The binder, an antibody Fv, covers a patch of the ribonuclease P protein component from a Chloroflexota bacterium. This surface is made largely of proline- and glycine-rich loops, bordered by strands and short stretches of helix. All structures and outcomes here come from computation, and none has been measured in an experiment.

Target sequence: MERRFRLTSSIEIQRVRRSGKSFAHPLLVLILQAGNDPISRFAVTAGTSIGNAVQRNRAKRLLRAALREVIADFPPGYNGILIARKPLVDANFSQTSAALKSLLNQAGIASSNNNG

Starting design: VH: EVQLQESGPSLVKPSQTLSLTCSVTGDSGTMHGVSWIRKFPGNKLEYMGYIYGEGSTNYHPSLKSRISITRDTSKNQYYLQLNSVTTEDTATYYCARGYLEYWGQGTSVTVSS VL: DIVLTQSPATLSVTPGDSVSLSCRASQSIDDLLHWYQQKSHESPRLLIKYASELESGIPSRFSGSGSGTDFTLSINSVETEDFGMYFCQQPRSRPLTFGGGTKLEIK

Numbering runs sequentially along each chain, without a standard antibody scheme. Binder residues are marked heavy or light, and unmarked residues belong to the target. At the start, the heavy chain lies over P75 to Y78 and A107 to I109, while the light chain meets R4, F5 and the loop around P38 and I39.

## Step 1: light R94N

Given light R94N, binding is expected to be essentially unaltered. The arginine, in CDR-L3, rests on P38 and hydrogen bonds to the backbone of G35 and N36. Asparagine keeps the P38 and N36 contacts but loses G35, and heavy Y52 loses its bond to G77. A positive charge seems dispensable here. The starting sequence remains the working design.

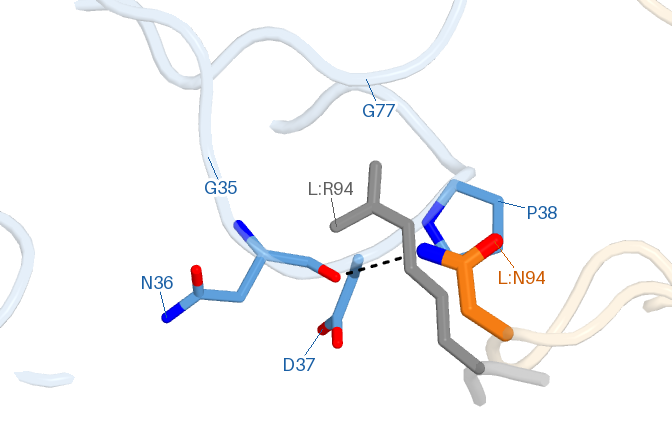
Light R94N beside target G35, N36 and P38, with the old side chain gray, the new one orange and target residues blue. These views use one predicted model apiece and draw its polar contacts as dashes; a bond that most other predictions lack is treated as absent in the text.

## Step 2: light E53W

Following light E53W, the Fv is predicted to bind about as strongly as before. This CDR-L2 position trades a salt bridge with R4 for packing against E2, R4, F5 and A72, while light K49 pairs with D73. The gains plausibly offset the loss, and the substitution is not kept.

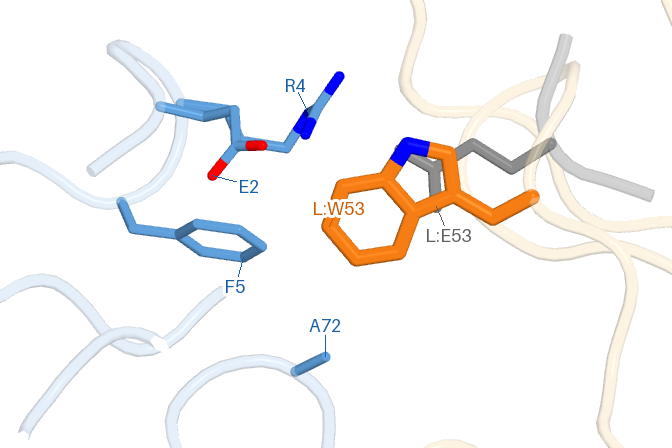
Light E53W with target E2, R4, F5 and A72.

## Step 3: heavy Y99V, light D31S/Y50E

When heavy Y99V and light D31S/Y50E are applied, predicted binding weakens sharply. Originally heavy Y99 lies against I39 and P76 and bonds to the S40 backbone, light D31 pairs with R4, and light Y50 covers R4 and F5. The variant cannot be placed reliably, so its contacts are unknown. Removing both a charge partner and an aromatic ring from R4 may contribute. The set is dropped.

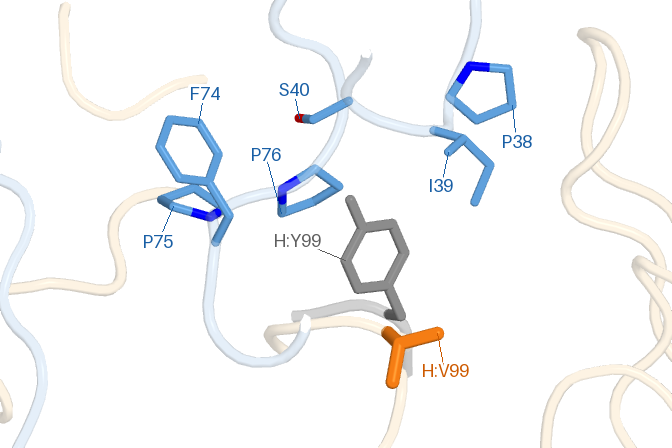
Heavy Y99V laid onto the earlier design's pose, near target I39, S40 and P76.

## Step 4: heavy Y50A/Y99F, light S93L

With heavy Y50A/Y99F and light S93L, the modelled hold on the target loosens. Alanine gives up the contact of heavy Y50 with P76, and neighbouring heavy Y52 loses A34 and G77. Heavy F99, lacking a hydroxyl, loses the S40 bond but keeps I39 and P76 and adds A72 and F74. Light 93 only grazes P38 either way. Lost CDR-H2 packing is a plausible cause, though not isolated, and none is kept.

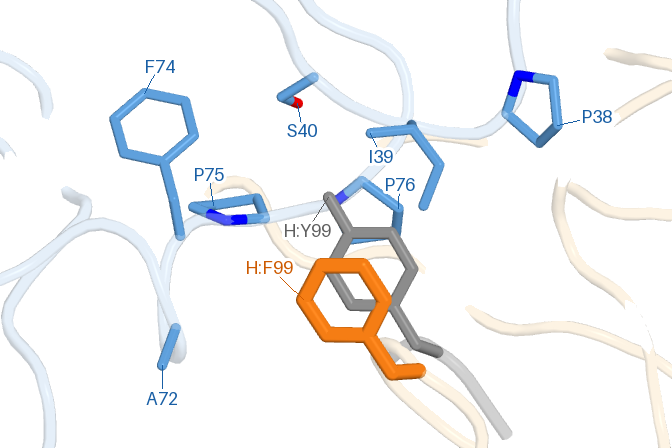
Heavy Y99F with target I39, S40, A72, F74 and P76.

## Step 5: heavy G53D

Given heavy G53D, the expected binding is greatly diminished. The glycine sits in CDR-H2, just brushing Y78, and the variant has no dependable pose. A charged side chain may not fit so near the ring, or the loop may need a backbone shape that glycine allows. Glycine stays.

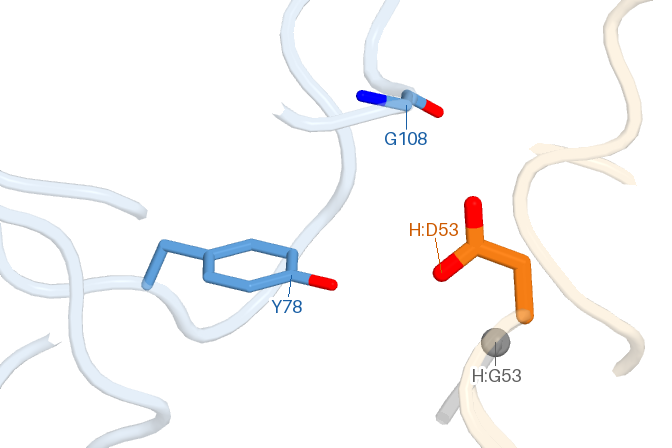
Heavy G53D near target Y78 and G108.

## Step 6: heavy M31S, light Y50R/E53W

Following heavy M31S and light Y50R/E53W, the Fv is predicted to bind far more weakly, and its position becomes uncertain. Heavy M31 normally nestles among Y78, A107, G108 and I109, a largely nonpolar space that serine is too short to fill. Light Y50R replaces the ring over R4 and F5 with a charge that could repel R4. Light E53W was neutral alone, which casts suspicion on the other substitutions or the combination. All are discarded.

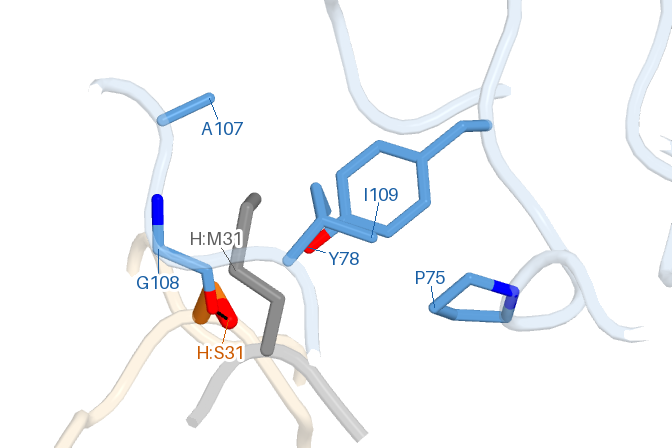
Heavy M31S with target Y78, A107, G108 and I109.

## Step 7: heavy Y99L

When heavy Y99L is applied, predicted binding persists about unchanged. Leucine gives up the I39 packing and S40 bond and only skims A72, F74 and P76, while light K49 gains a salt bridge with D73. The CDR-H3 tyrosine therefore appears replaceable, although the working design keeps it.

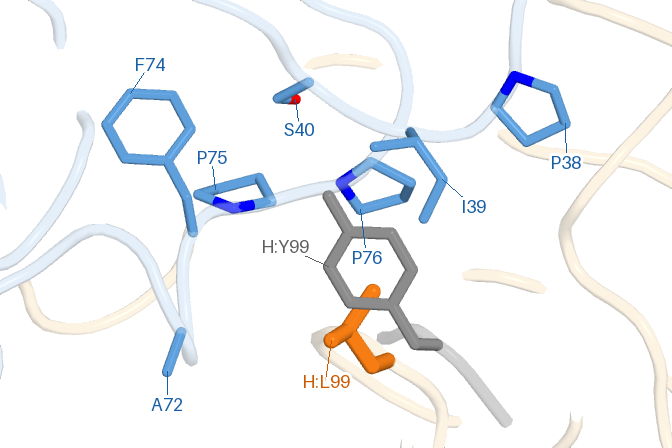
Heavy Y99L with target I39, S40, A72, F74 and P76.

## Step 8: heavy S28T

With heavy S28T, the computed hold on the target tightens. Serine and threonine alike make only glancing contact with A110 from CDR-H1, so the contacts do not explain the gain. The branched side chain might steady the loop. Heavy S28T enters the working design.

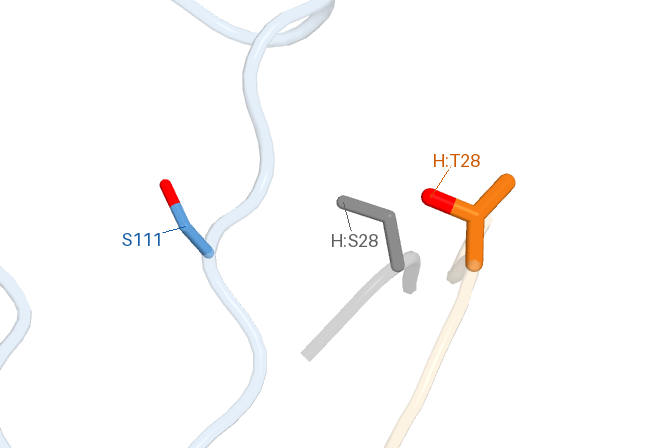
Heavy S28T near target S111, with the old binder laid onto the new pose.

## Step 9: heavy T28Y, light E53Y/L96F

Given heavy T28Y and light E53Y/L96F, much poorer binding is expected, and no trustworthy pose emerges. Aromatic rings replace the threonine near A110, the glutamate paired with R4 and the leucine against P38. Since light 53 accepted tryptophan earlier, crowding at one of the other sites is a reasonable guess. The working design is unchanged.

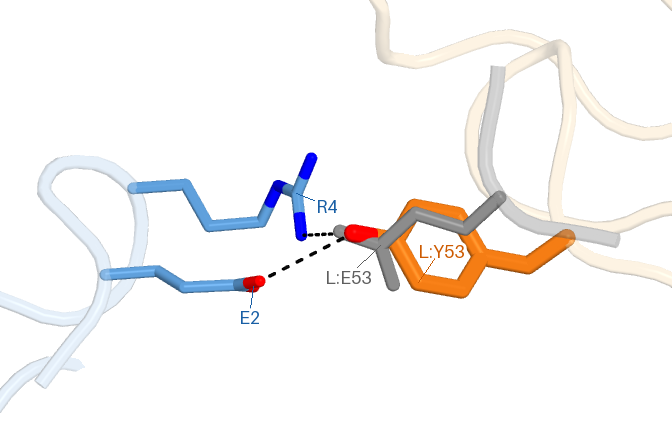
Light E53Y with target E2 and R4.

## Step 10: heavy H32K

Following heavy H32K, the Fv binds more weakly in the model. The CDR-H1 histidine packs against P75, whereas lysine makes only marginal contact with P75, G108 and I109. A flat ring probably suits this nonpolar spot better than a flexible, charged chain. Histidine is retained.

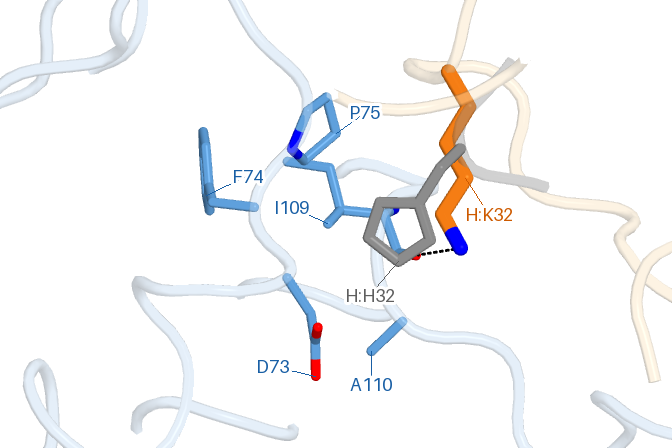
Heavy H32K with target P75 and I109.

## Step 11: heavy T30D, light D31E/P91T

When heavy T30D and light D31E/P91T are applied, predicted binding falls steeply. In the working design, heavy T30 lies just beside G108, light D31 pairs with R4 and light P91 rests on I39. No reliable pose shows what replaces these contacts. Glutamate preserves the charge but lengthens its reach, and losing proline could reshape CDR-L3. The cause is unresolved, and the set is dropped.

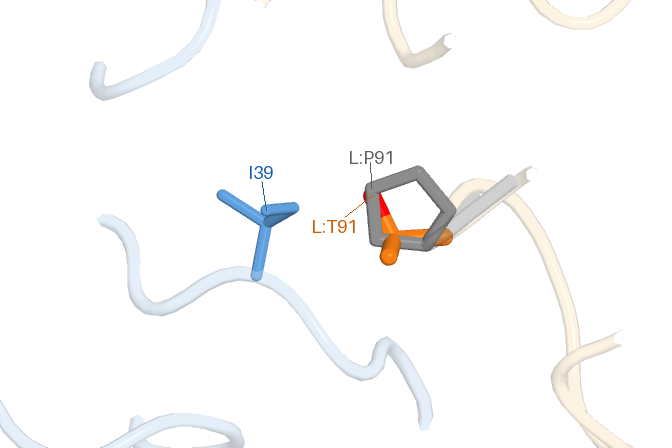
Light P91T laid onto the earlier design's pose, beside target I39.

## Step 12: heavy Y52M/Y99T, light R94Y

With heavy Y52M/Y99T and light R94Y, the predicted hold tightens. Heavy Y52 packs only against Y78 in the working design, whereas flexible methionine also reaches A34 and G77. Light Y94 loses the arginine's bond to G35 but lies along N36, D37 and P38. Heavy T99 keeps P76 and lets go of I39 and S40.

Nearby, heavy Y50 gains a bond to the P76 backbone, and heavy E54 switches from hydrogen bonding to packing with Y78. Broader packing may underlie the gain, though no substitution can be credited alone. All are carried forward.

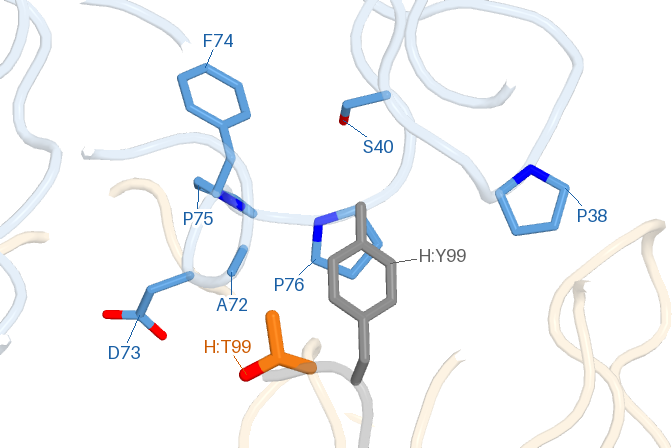
Heavy Y99T with target P38, S40 and P76.

## Step 13: heavy Y50F, light Y50N/R92S

Given heavy Y50F and light Y50N/R92S, binding is expected to be far weaker. Heavy F50 still meets P76 but cannot bond to its backbone. Light N50 leaves R4 and F5 and merely brushes A72, and the salt bridge from light E53 to R4 disappears. Light S92, which skims D37 to I39, removes a positive charge near R41. That relief, eased repulsion at E2 and D73, and a new pairing of light K49 with D73 apparently cannot make up for the losses. None is kept.

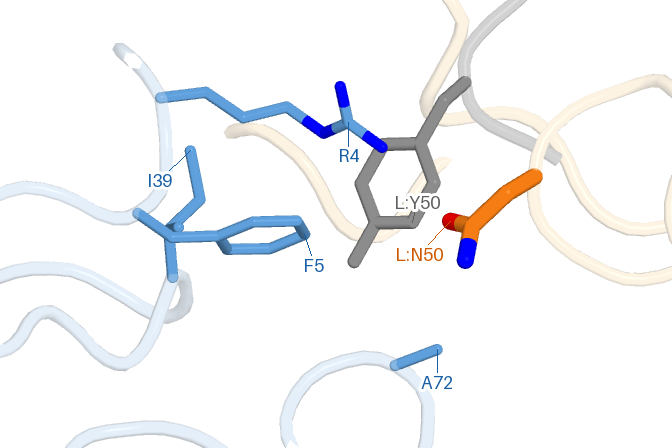
Light Y50N with target R4, F5 and A72.

## Step 14: heavy S56T/L100M/E101K

Following heavy S56T/L100M/E101K, the Fv is predicted to bind more strongly. Threonine's extra methyl group suits A34, and a slight touch from CDR-H2 becomes packing. Heavy E101K removes a negative charge near D73, although the lysine finds no stable partner. Heavy 100 has no lasting target contact before or after. Better packing and less repulsion could both contribute, and the whole set joins the working design.

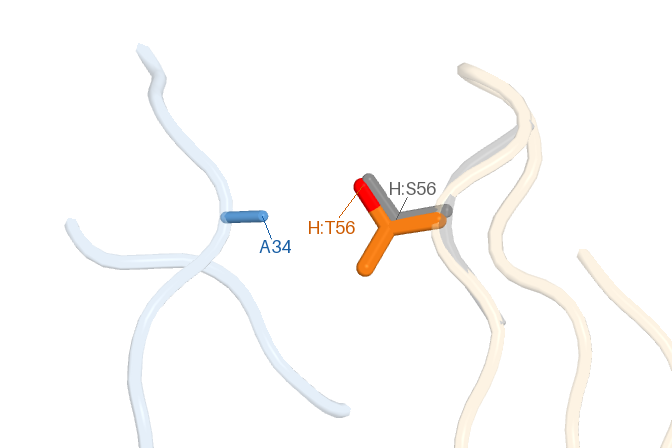
Heavy S56T beside target A34.

## Step 15: heavy Y102F

When heavy Y102F is applied, modelled binding stays about level. The tyrosine at the end of CDR-H3 grazes N113, and phenylalanine settles against N114 instead. The hydroxyl seems to matter little at this edge of the interface, and the substitution is not adopted.

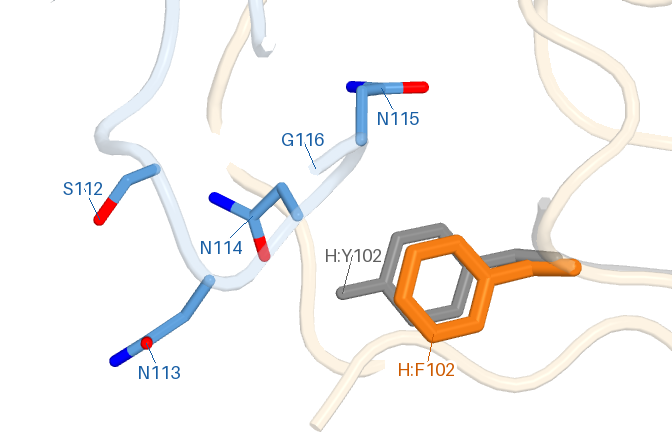
Heavy Y102F near target N113 and N114.

## Step 16: heavy G26L

With heavy G26L, the predicted hold is essentially unchanged. Neither residue makes sustained contact with the target from this part of CDR-H1, so the added bulk presumably has nothing to pack against. Glycine is kept.

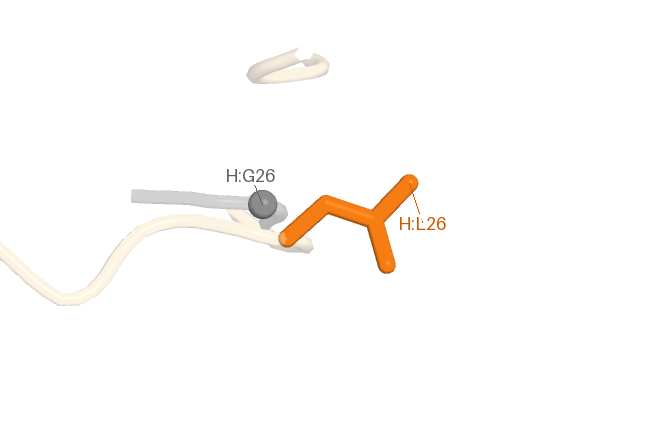
Heavy G26L, with no target residue close enough to be drawn.

## Step 17: heavy M31F/M52S/G98I

Given heavy M31F/M52S/G98I, expected binding is diminished, and the pose shifts. Heavy F31 loses the methionine's contacts with Y78, G108 and I109. Heavy S52 only brushes Y78, where methionine also covered A34 and G77. Heavy I98 presses on D73, whereas glycine lay lightly by P76. The bonds from heavy T30 to G108 and heavy Y50 to P76 vanish, as does heavy T56 packing on A34. A poor fit of side-chain sizes may displace the heavy chain, and the set is dropped.

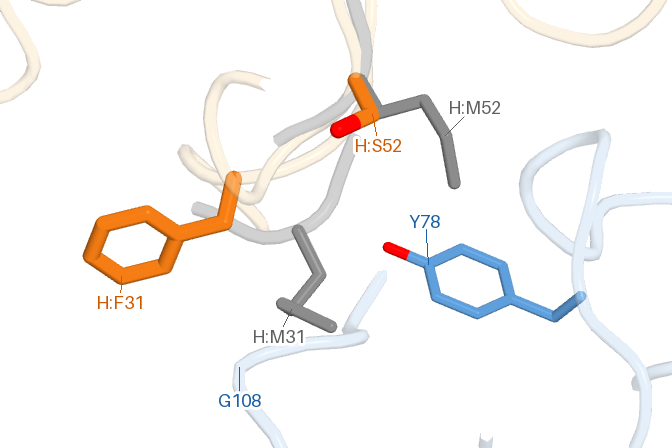
Heavy M31F/M52S near target Y78 and G108, with the old binder laid onto the new pose.

## The resulting design

The best design is that of step 14, carrying heavy S28T/Y52M/S56T/Y99T/L100M/E101K and light R94Y. Its interface is modelled with confidence, and its predicted binding is far better than at the start.

Final design: VH: EVQLQESGPSLVKPSQTLSLTCSVTGDTGTMHGVSWIRKFPGNKLEYMGYIMGEGTTNYHPSLKSRISITRDTSKNQYYLQLNSVTTEDTATYYCARGTMKYWGQGTSVTVSS VL: DIVLTQSPATLSVTPGDSVSLSCRASQSIDDLLHWYQQKSHESPRLLIKYASELESGIPSRFSGSGSGTDFTLSINSVETEDFGMYFCQQPRSYPLTFGGGTKLEIK

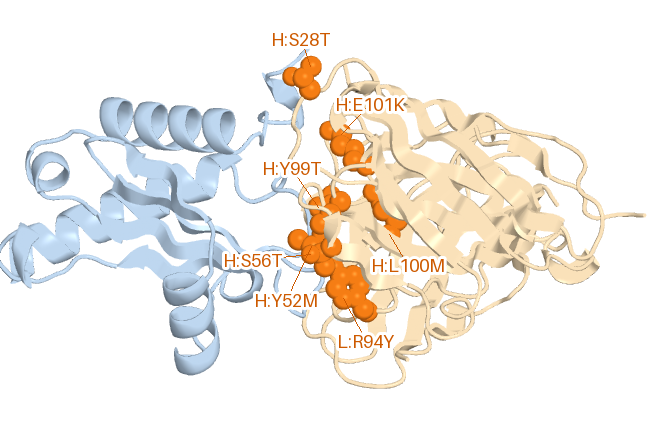
The whole final complex, with the target pale blue, the binder pale orange and side chains that differ from the start as orange spheres.

## What the target asks of a binder

The predictions favor close packing over P75 to Y78 and G108 to I109, supported by backbone hydrogen bonds. Methionine at heavy 31 fills the space between Y78 and I109, histidine at heavy 32 covers P75, and tyrosine at heavy 50 offers P76 both a ring and a hydroxyl. Heavy 53 is best left as glycine, and threonine is preferred to serine at heavy 28. Heavy M52 and T56 cover A34 in the improved designs, while heavy 99 need not be aromatic.

On the light chain, the predictions favor an aromatic at light 50 over R4 and F5, with light D31 as a charge partner for R4. Light 53 accepts either glutamate or tryptophan. Light L32, P91, Y94 and L96 provide packing along N36 to I39.

The clearest things to avoid are aspartate at heavy 53 and lysine at heavy 32, each unfavorable alone. Every variant replacing heavy M31, heavy Y50, light D31 or light Y50 is also predicted to bind worse, and the one removing the acid near D73 at heavy 101 better. These always involve other substitutions, so they offer less certain guidance.